# Tuning a minibinder for Photosynthetic protein synthase I

The target is Photosynthetic protein synthase I from Hyphomicrobiales.

Target sequence, possibly a single domain: MVVAVGVAAMLIWPRTVQTGETLSDTDLRGKPFAVVLGFTRCPEVCPTTLWEMSEAFKSLGSHADRLRMLFISVDPTRDTPEFLARYLQSFDRHITGLTGTEAEIAAVAKEYRIYYQKVPTDDGDYTMTHTASIFLMDAEGQFTGTISYGESMTMRLQKLRRLIGATA

Starting minibinder: MKKYLRVFIIYYKVDGKSKYSLLPNIVDEDGNLLFDLGKHYKLKNNDDKEALKKYDEIYEKLKKKYIEQ

Predicted complex (target, then binder):
Amino acid sequence: MVVAVGVAAMLIWPRTVQTGETLSDTDLRGKPFAVVLGFTRCPEVCPTTLWEMSEAFKSLGSHADRLRMLFISVDPTRDTPEFLARYLQSFDRHITGLTGTEAEIAAVAKEYRIYYQKVPTDDGDYTMTHTASIFLMDAEGQFTGTISYGESMTMRLQKLRRLIGATA
Amino acid sequence: MKKYLRVFIIYYKVDGKSKYSLLPNIVDEDGNLLFDLGKHYKLKNNDDKEALKKYDEIYEKLKKKYIEQ
């Protein structure tokens, strides 16, 4: 079970790493948004998630501007603002990359009940393990549900259309 | 038809070593693929600064060749 009320208030990081601008409470309030935690050194799950959400935004058409998606890095040491900006440039424009301090990311993960951890690799480097779900927040910042990794585009669109008020 | 350049950064592991590859595509305004330029630009190391430098070099080269002409 996910309790998300306090987390919505904490999703407003001091700045948007992709553009260098800071997202304010005003920018997020009044518009529903999706949140995923990930990192750029993720070989499959993160690019697949970003690609599928890019396709979802395309399918929403004129309603796509009713929704914002936040990609929050759990690997701020390596996901610099510059790297994150280039990484996200090839995905849909409604996806905004955010980073923060390790403490801020830990607080967000705790609110979403997301497990993540550095895992050492044999080459002296590390990878991250983390939950791959997309969290859906209404215009008041309240948690309304999730999109699971691998969920069909049909179900994904049904959830997103309900979230943004674009159901018939 | 307006064309846009997208350069994807692909992270992968080969024999336990991390590497970056750059994959350029030409897309339309809706993001549909117009041309796969067919060439992966494989980087020899996993240094993020070198990857950014190479990204900017490739982006400007391909933008000039396929978008600005």

Nothing here has been assayed: all structures and effects on binding are computed predictions.

## 1. Y55M

Does Y55M improve recognition of the target? No, predicted recognition worsens. Y55, in the binder's first helix, rests against target R86 and hydrogen-bonds to target Q89. With methionine, no reliable bound structure emerges, perhaps because a flexible chain supports the arginine less well than a flat ring. The starting design remains the parent sequence, on which the next variant is built.

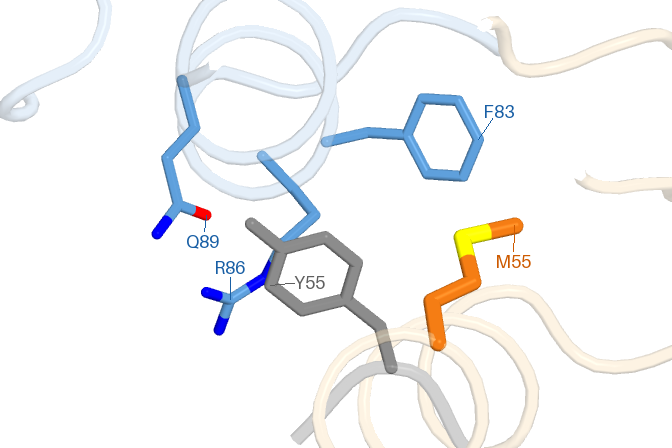
Y55M beside target F83, R86 and Q89, with the old side chain gray, the new one orange and target residues blue. These views use one predicted model apiece and draw its polar contacts as dashes; some don't hold up in repeat predictions, and the text doesn't count them.

## 2. V7Y

Does V7Y make the binder less effective? Yes, it is predicted to bind less well. V7, in the binder's first strand, forms a backbone hydrogen bond to target S90. Tyrosine could offer the same bond, yet the variant cannot be placed with confidence, so its bulk may be the problem. Valine stays.

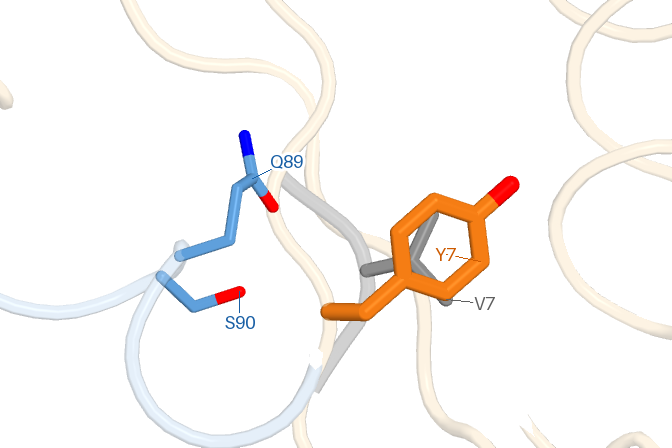
V7Y overlaid on the parent's pose, near target Q89 and S90.

## 3. Y20F

What is the verdict on Y20F? Beneficial, the model predicts. In the binder's second strand, Y20 hydrogen-bonds to target R41 and touches target F83. Phenylalanine gives up that bond but nestles against target T40, R41 and F83, suggesting that packing matters more here than the hydroxyl. Meanwhile, binder D48 trades its salt bridge with target R41 for a hydrogen bond to target T80. Y20F joins the parent sequence.

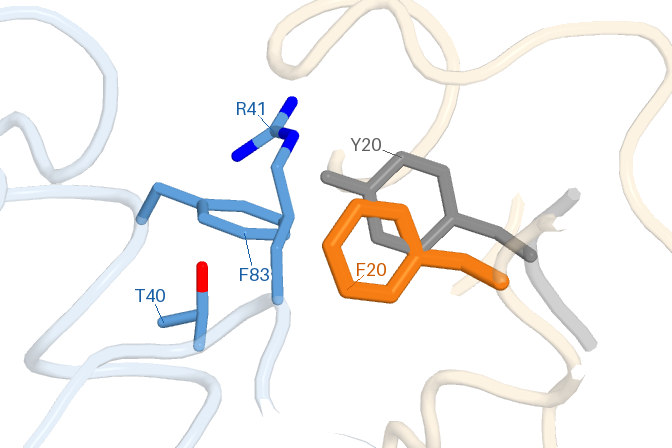
Y20F with target T40, R41 and F83.

## 4. Y11F

Does Y11F confer better recognition? No, modelled recognition declines. Y11, in the binder's first strand, lies against target R41 and P43, and removing its hydroxyl leaves the binding arrangement uncertain. Its contacts include no hydrogen bond that would explain this. The substitution is dropped.

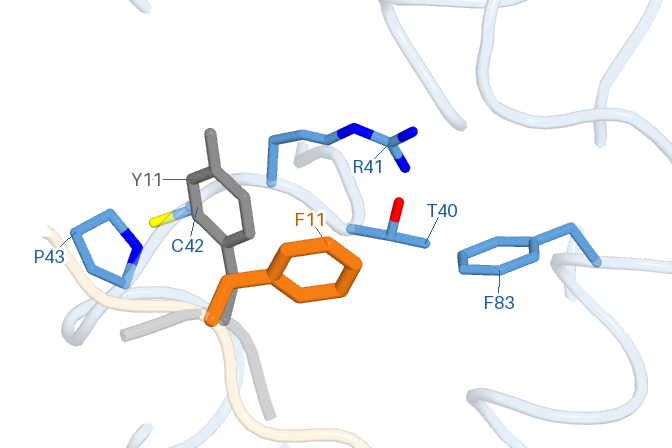
Y11F among target T40, R41, C42, P43 and F83.

## 5. F8V

Does F8V render the binder less effective? Yes, far less effective in the prediction. The ring of F8, in the binder's first strand, covers target S90 and F91. With valine, the model finds no convincing complex; a side chain that branches so near the backbone may fit poorly. The parent sequence is unchanged.

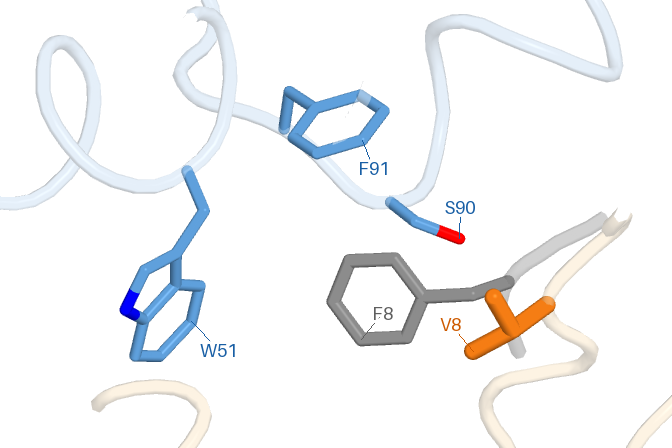
F8V near target W51, S90 and F91.

## 6. Y55F

The verdict on Y55F? Neutral for predicted binding. In the current parent sequence, the helix residue Y55 simply leans on target R86, and phenylalanine does likewise. Together with the methionine result, this suggests that the ring matters more than its hydroxyl. With nothing gained, tyrosine stays.

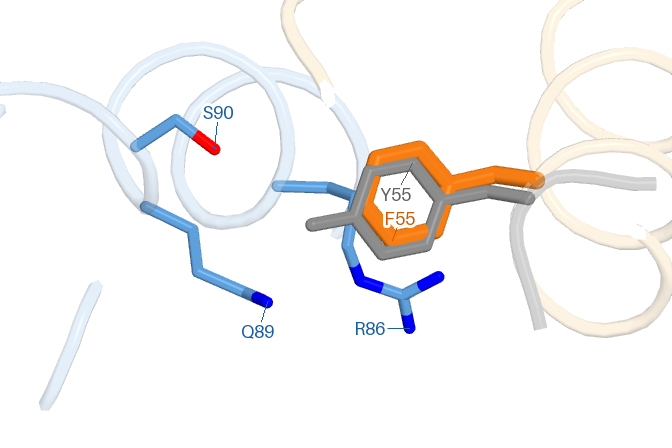
Y55F alongside target R86, Q89 and S90.

## 7. Y41F

Does Y41F improve recognition? No, computed recognition is essentially unaffected. Neither residue at this binder loop position keeps a lasting contact with the target, which probably explains the indifference. The substitution is not carried forward.

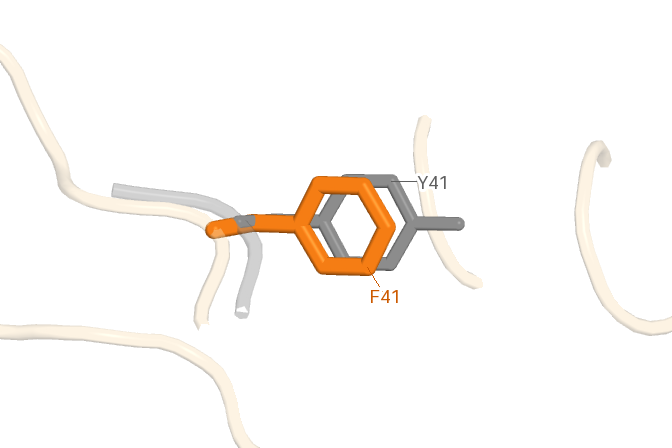
Y41F on the binder, with no target residue near enough to draw.

## 8. D48N

Does D48N make the binder less effective? No, it is predicted to be more effective. In the binder's first helix, D48 hydrogen-bonds to target T80 and touches target F83. Asparagine keeps the F83 contact and bonds instead to target R41 and the backbone of target R78. An amide can both donate and accept hydrogen bonds, which may suit these partners better. D48N enters the parent sequence.

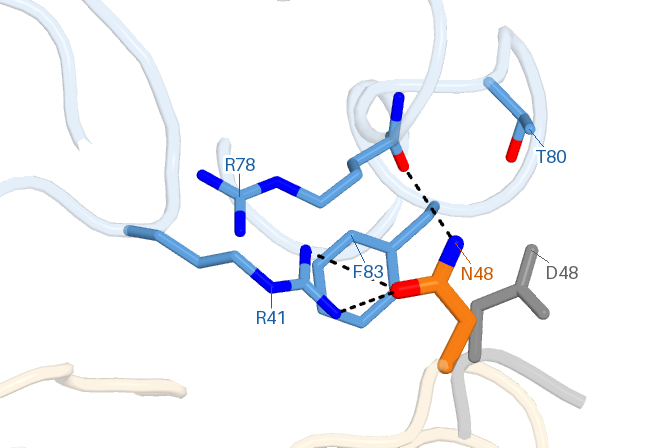
D48N with target R41, R78, T80 and F83.

## 9. L52K

What is the verdict on L52K? Strongly detrimental to predicted binding. L52, in the binder's first helix, fits against target E82, F83 and R86, while the lysine variant has no dependable placement. Although lysine could pair with E82, it probably costs hydrophobic packing and brings positive charge close to R86. Leucine is retained.

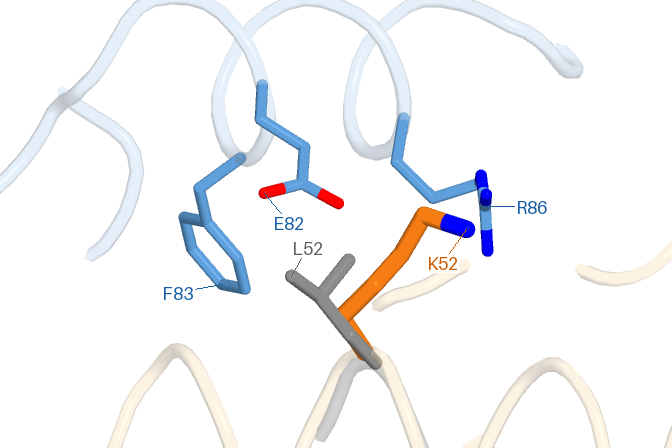
L52K superimposed on the parent's pose, beside target E82, F83 and R86.

## 10. N48L

Does N48L confer improved recognition? No, predicted recognition falls sharply. Leucine cannot make the hydrogen bonds that link this binder helix position to target R41 and R78, and no credible complex forms in the model. Despite the neighboring target F83, the site seems to need a polar group. Asparagine stays.

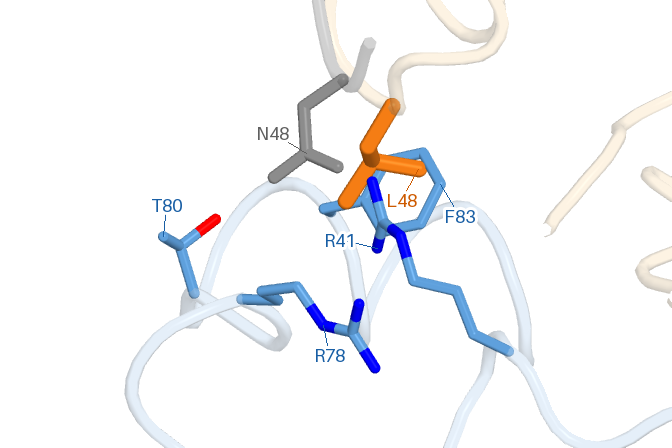
N48L placed on the parent's pose, among target R41, R78, T80 and F83.

## 11. N46D

Does N46D leave the binder less effective? No, its modelled binding improves. N46, in a binder loop, makes a backbone hydrogen bond to target R41. Aspartate preserves it and adds a salt bridge to the same positively charged arginine, which apparently outweighs the loss of packing between binder A51 and target F83. N46D is carried into the parent sequence.

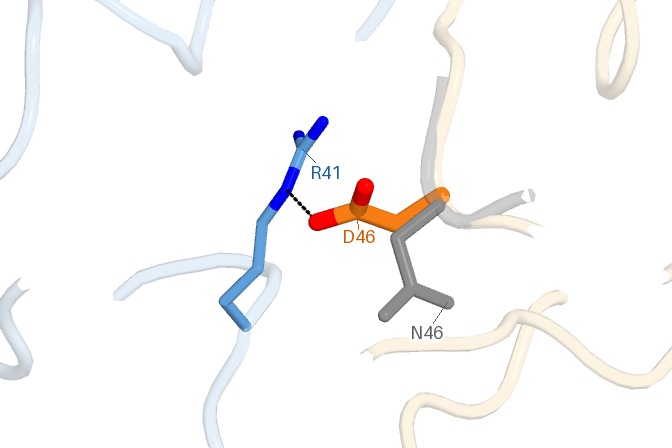
N46D next to target R41.

## 12. Y11F

The verdict on Y11F in the updated parent sequence? Highly detrimental, by prediction. The binder's strand residue Y11 now spans target R41, C42 and P43, whereas phenylalanine reaches only R41. Binder Y55 regains its hydrogen bond to target Q89, but that does not compensate. Tyrosine, whose hydroxyl may help seat it along this target loop, is kept.

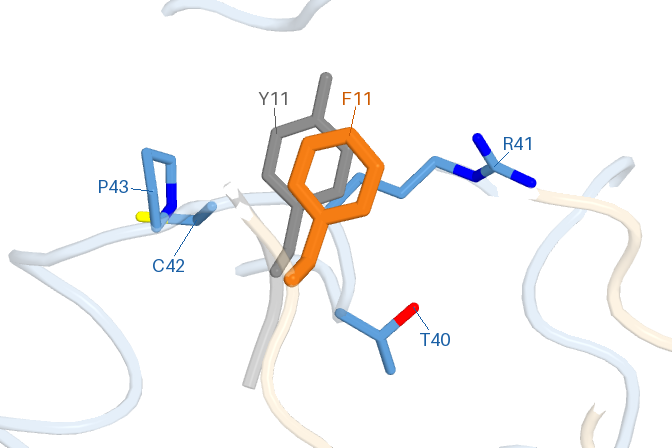
Y11F facing target T40, R41, C42 and P43.

## 13. L52K

Does L52K improve recognition now that the binder carries D46? No, predicted recognition is again much worse. Replacing the helix leucine that sits against target E82, F83 and R86 once more leaves the complex unresolved. The added salt bridge does not appear to rescue it, and leucine stays.

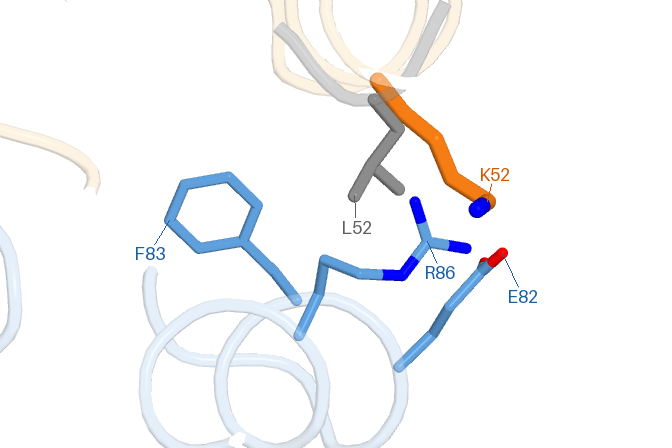
L52K overlaid on the parent's pose, with target E82, F83 and R86.

## 14. A51Q

Does A51Q render the binder less effective? Yes, it is expected to bind far less well. A51, in the binder's first helix, only grazes target F83, and the glutamine variant yields no trustworthy arrangement. There may be too little room for a long polar side chain. Alanine remains.

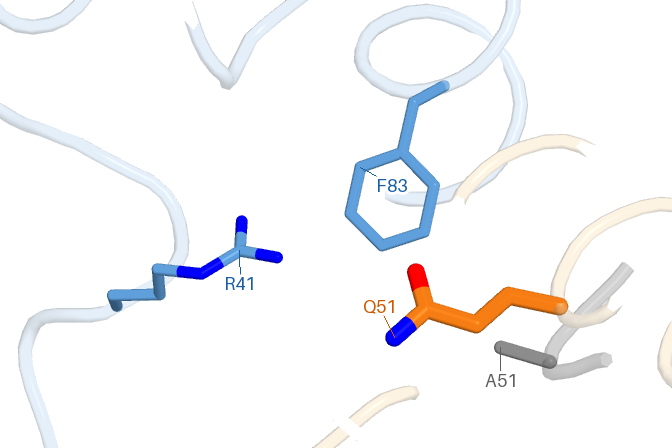
A51Q near target R41 and F83.

## 15. L52Q

What is the verdict on L52Q? Severely detrimental in the model. Leucine's contacts from the binder helix to target E82, F83 and R86 give way to an uncertain complex. Since glutamine is uncharged, lost hydrophobic fit is a likelier explanation than charge alone for both this and the lysine result. The parent sequence keeps L52.

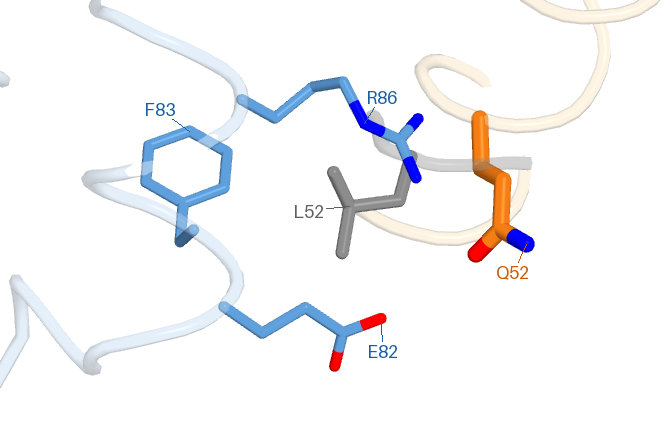
L52Q superimposed on the parent's pose, near target E82, F83 and R86.

## 16. F8N

Does F8N confer improved recognition? Yes, predicted recognition improves. Asparagine gives up the ring's contact with target F91, but still touches target S90 and adds a backbone hydrogen bond to it. Along the same binder strand, L5 gains a backbone hydrogen bond to target Q89, and R6 bonds to the backbone of target S90. Farther away, target R41 gains packing with binder D46 and loses it with binder F20.

Asparagine may let the strand settle against the target in a way that neither phenylalanine nor valine allows. F8N joins the parent sequence.

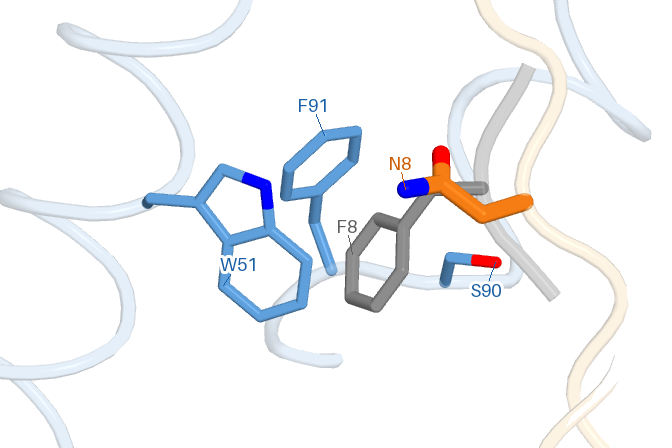
F8N with target W51, S90 and F91.

## 17. D46N

Does the reversal D46N make the binder less effective? Yes, predicted binding is far weaker. This binder loop residue keeps its backbone hydrogen bond to target R41 but loses both the salt bridge and the packing. Binder L5 and N8 also lose their backbone bonds to target Q89 and S90, respectively, and N8 no longer presses against S90.

A different hydrogen bond from N8 to S90 appears, and binder F20 and A51 recover their respective packing with target R41 and F83, but these do not make up the loss. The result points to the value of the negative charge, and D46 stays.

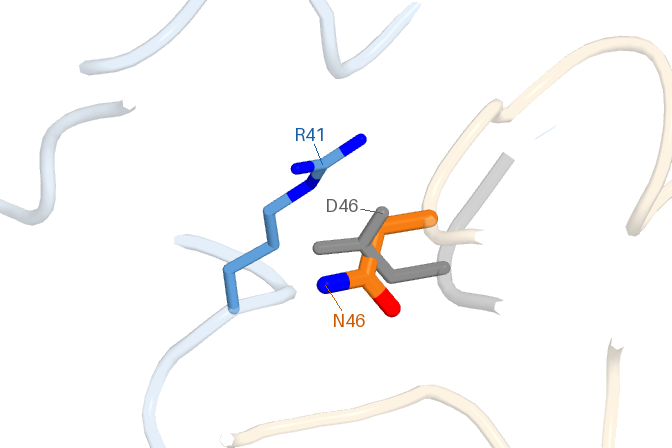
D46N beside target R41.

## What this target wants from a binder

The best design carries F8N+Y20F+N46D+D48N. It is predicted to bind far better than the starting design, with a confidently modelled interface.

Final sequence: MKKYLRVNIIYYKVDGKSKFSLLPNIVDEDGNLLFDLGKHYKLKNDDNKEALKKYDEIYEKLKKKYIEQ

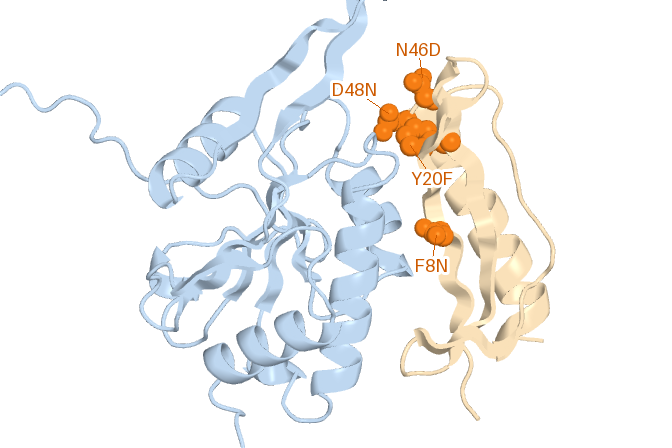
The final complex, with the target pale blue, the binder pale orange and the side chains of F8N+Y20F+N46D+D48N as orange spheres.

Around target R41, the predictions favor a negatively charged aspartate at binder position 46 and a neutral amide at 48, which also reaches the backbone of target R78. Binder position 11 does better as tyrosine and position 20 as phenylalanine, so each hydroxyl needs its own test.

Along the target helix bearing F83 and R86, they favor hydrophobic leucine at binder position 52, small alanine at 51 and an aromatic ring at 55. Binder I9 adds packing here, binder D56 forms a salt bridge with target R86, and elsewhere binder N32 hydrogen-bonds to target K58, though no variant tests these three.

At target Q89 and S90, the predictions favor backbone hydrogen bonding along binder positions 5 to 8, with valine at 7 and asparagine at 8.

On the binder, they argue against tyrosine at 7, valine at 8, phenylalanine at 11, losing the charge at 46, leucine at 48, long polar side chains at 51 or 52, and methionine at 55.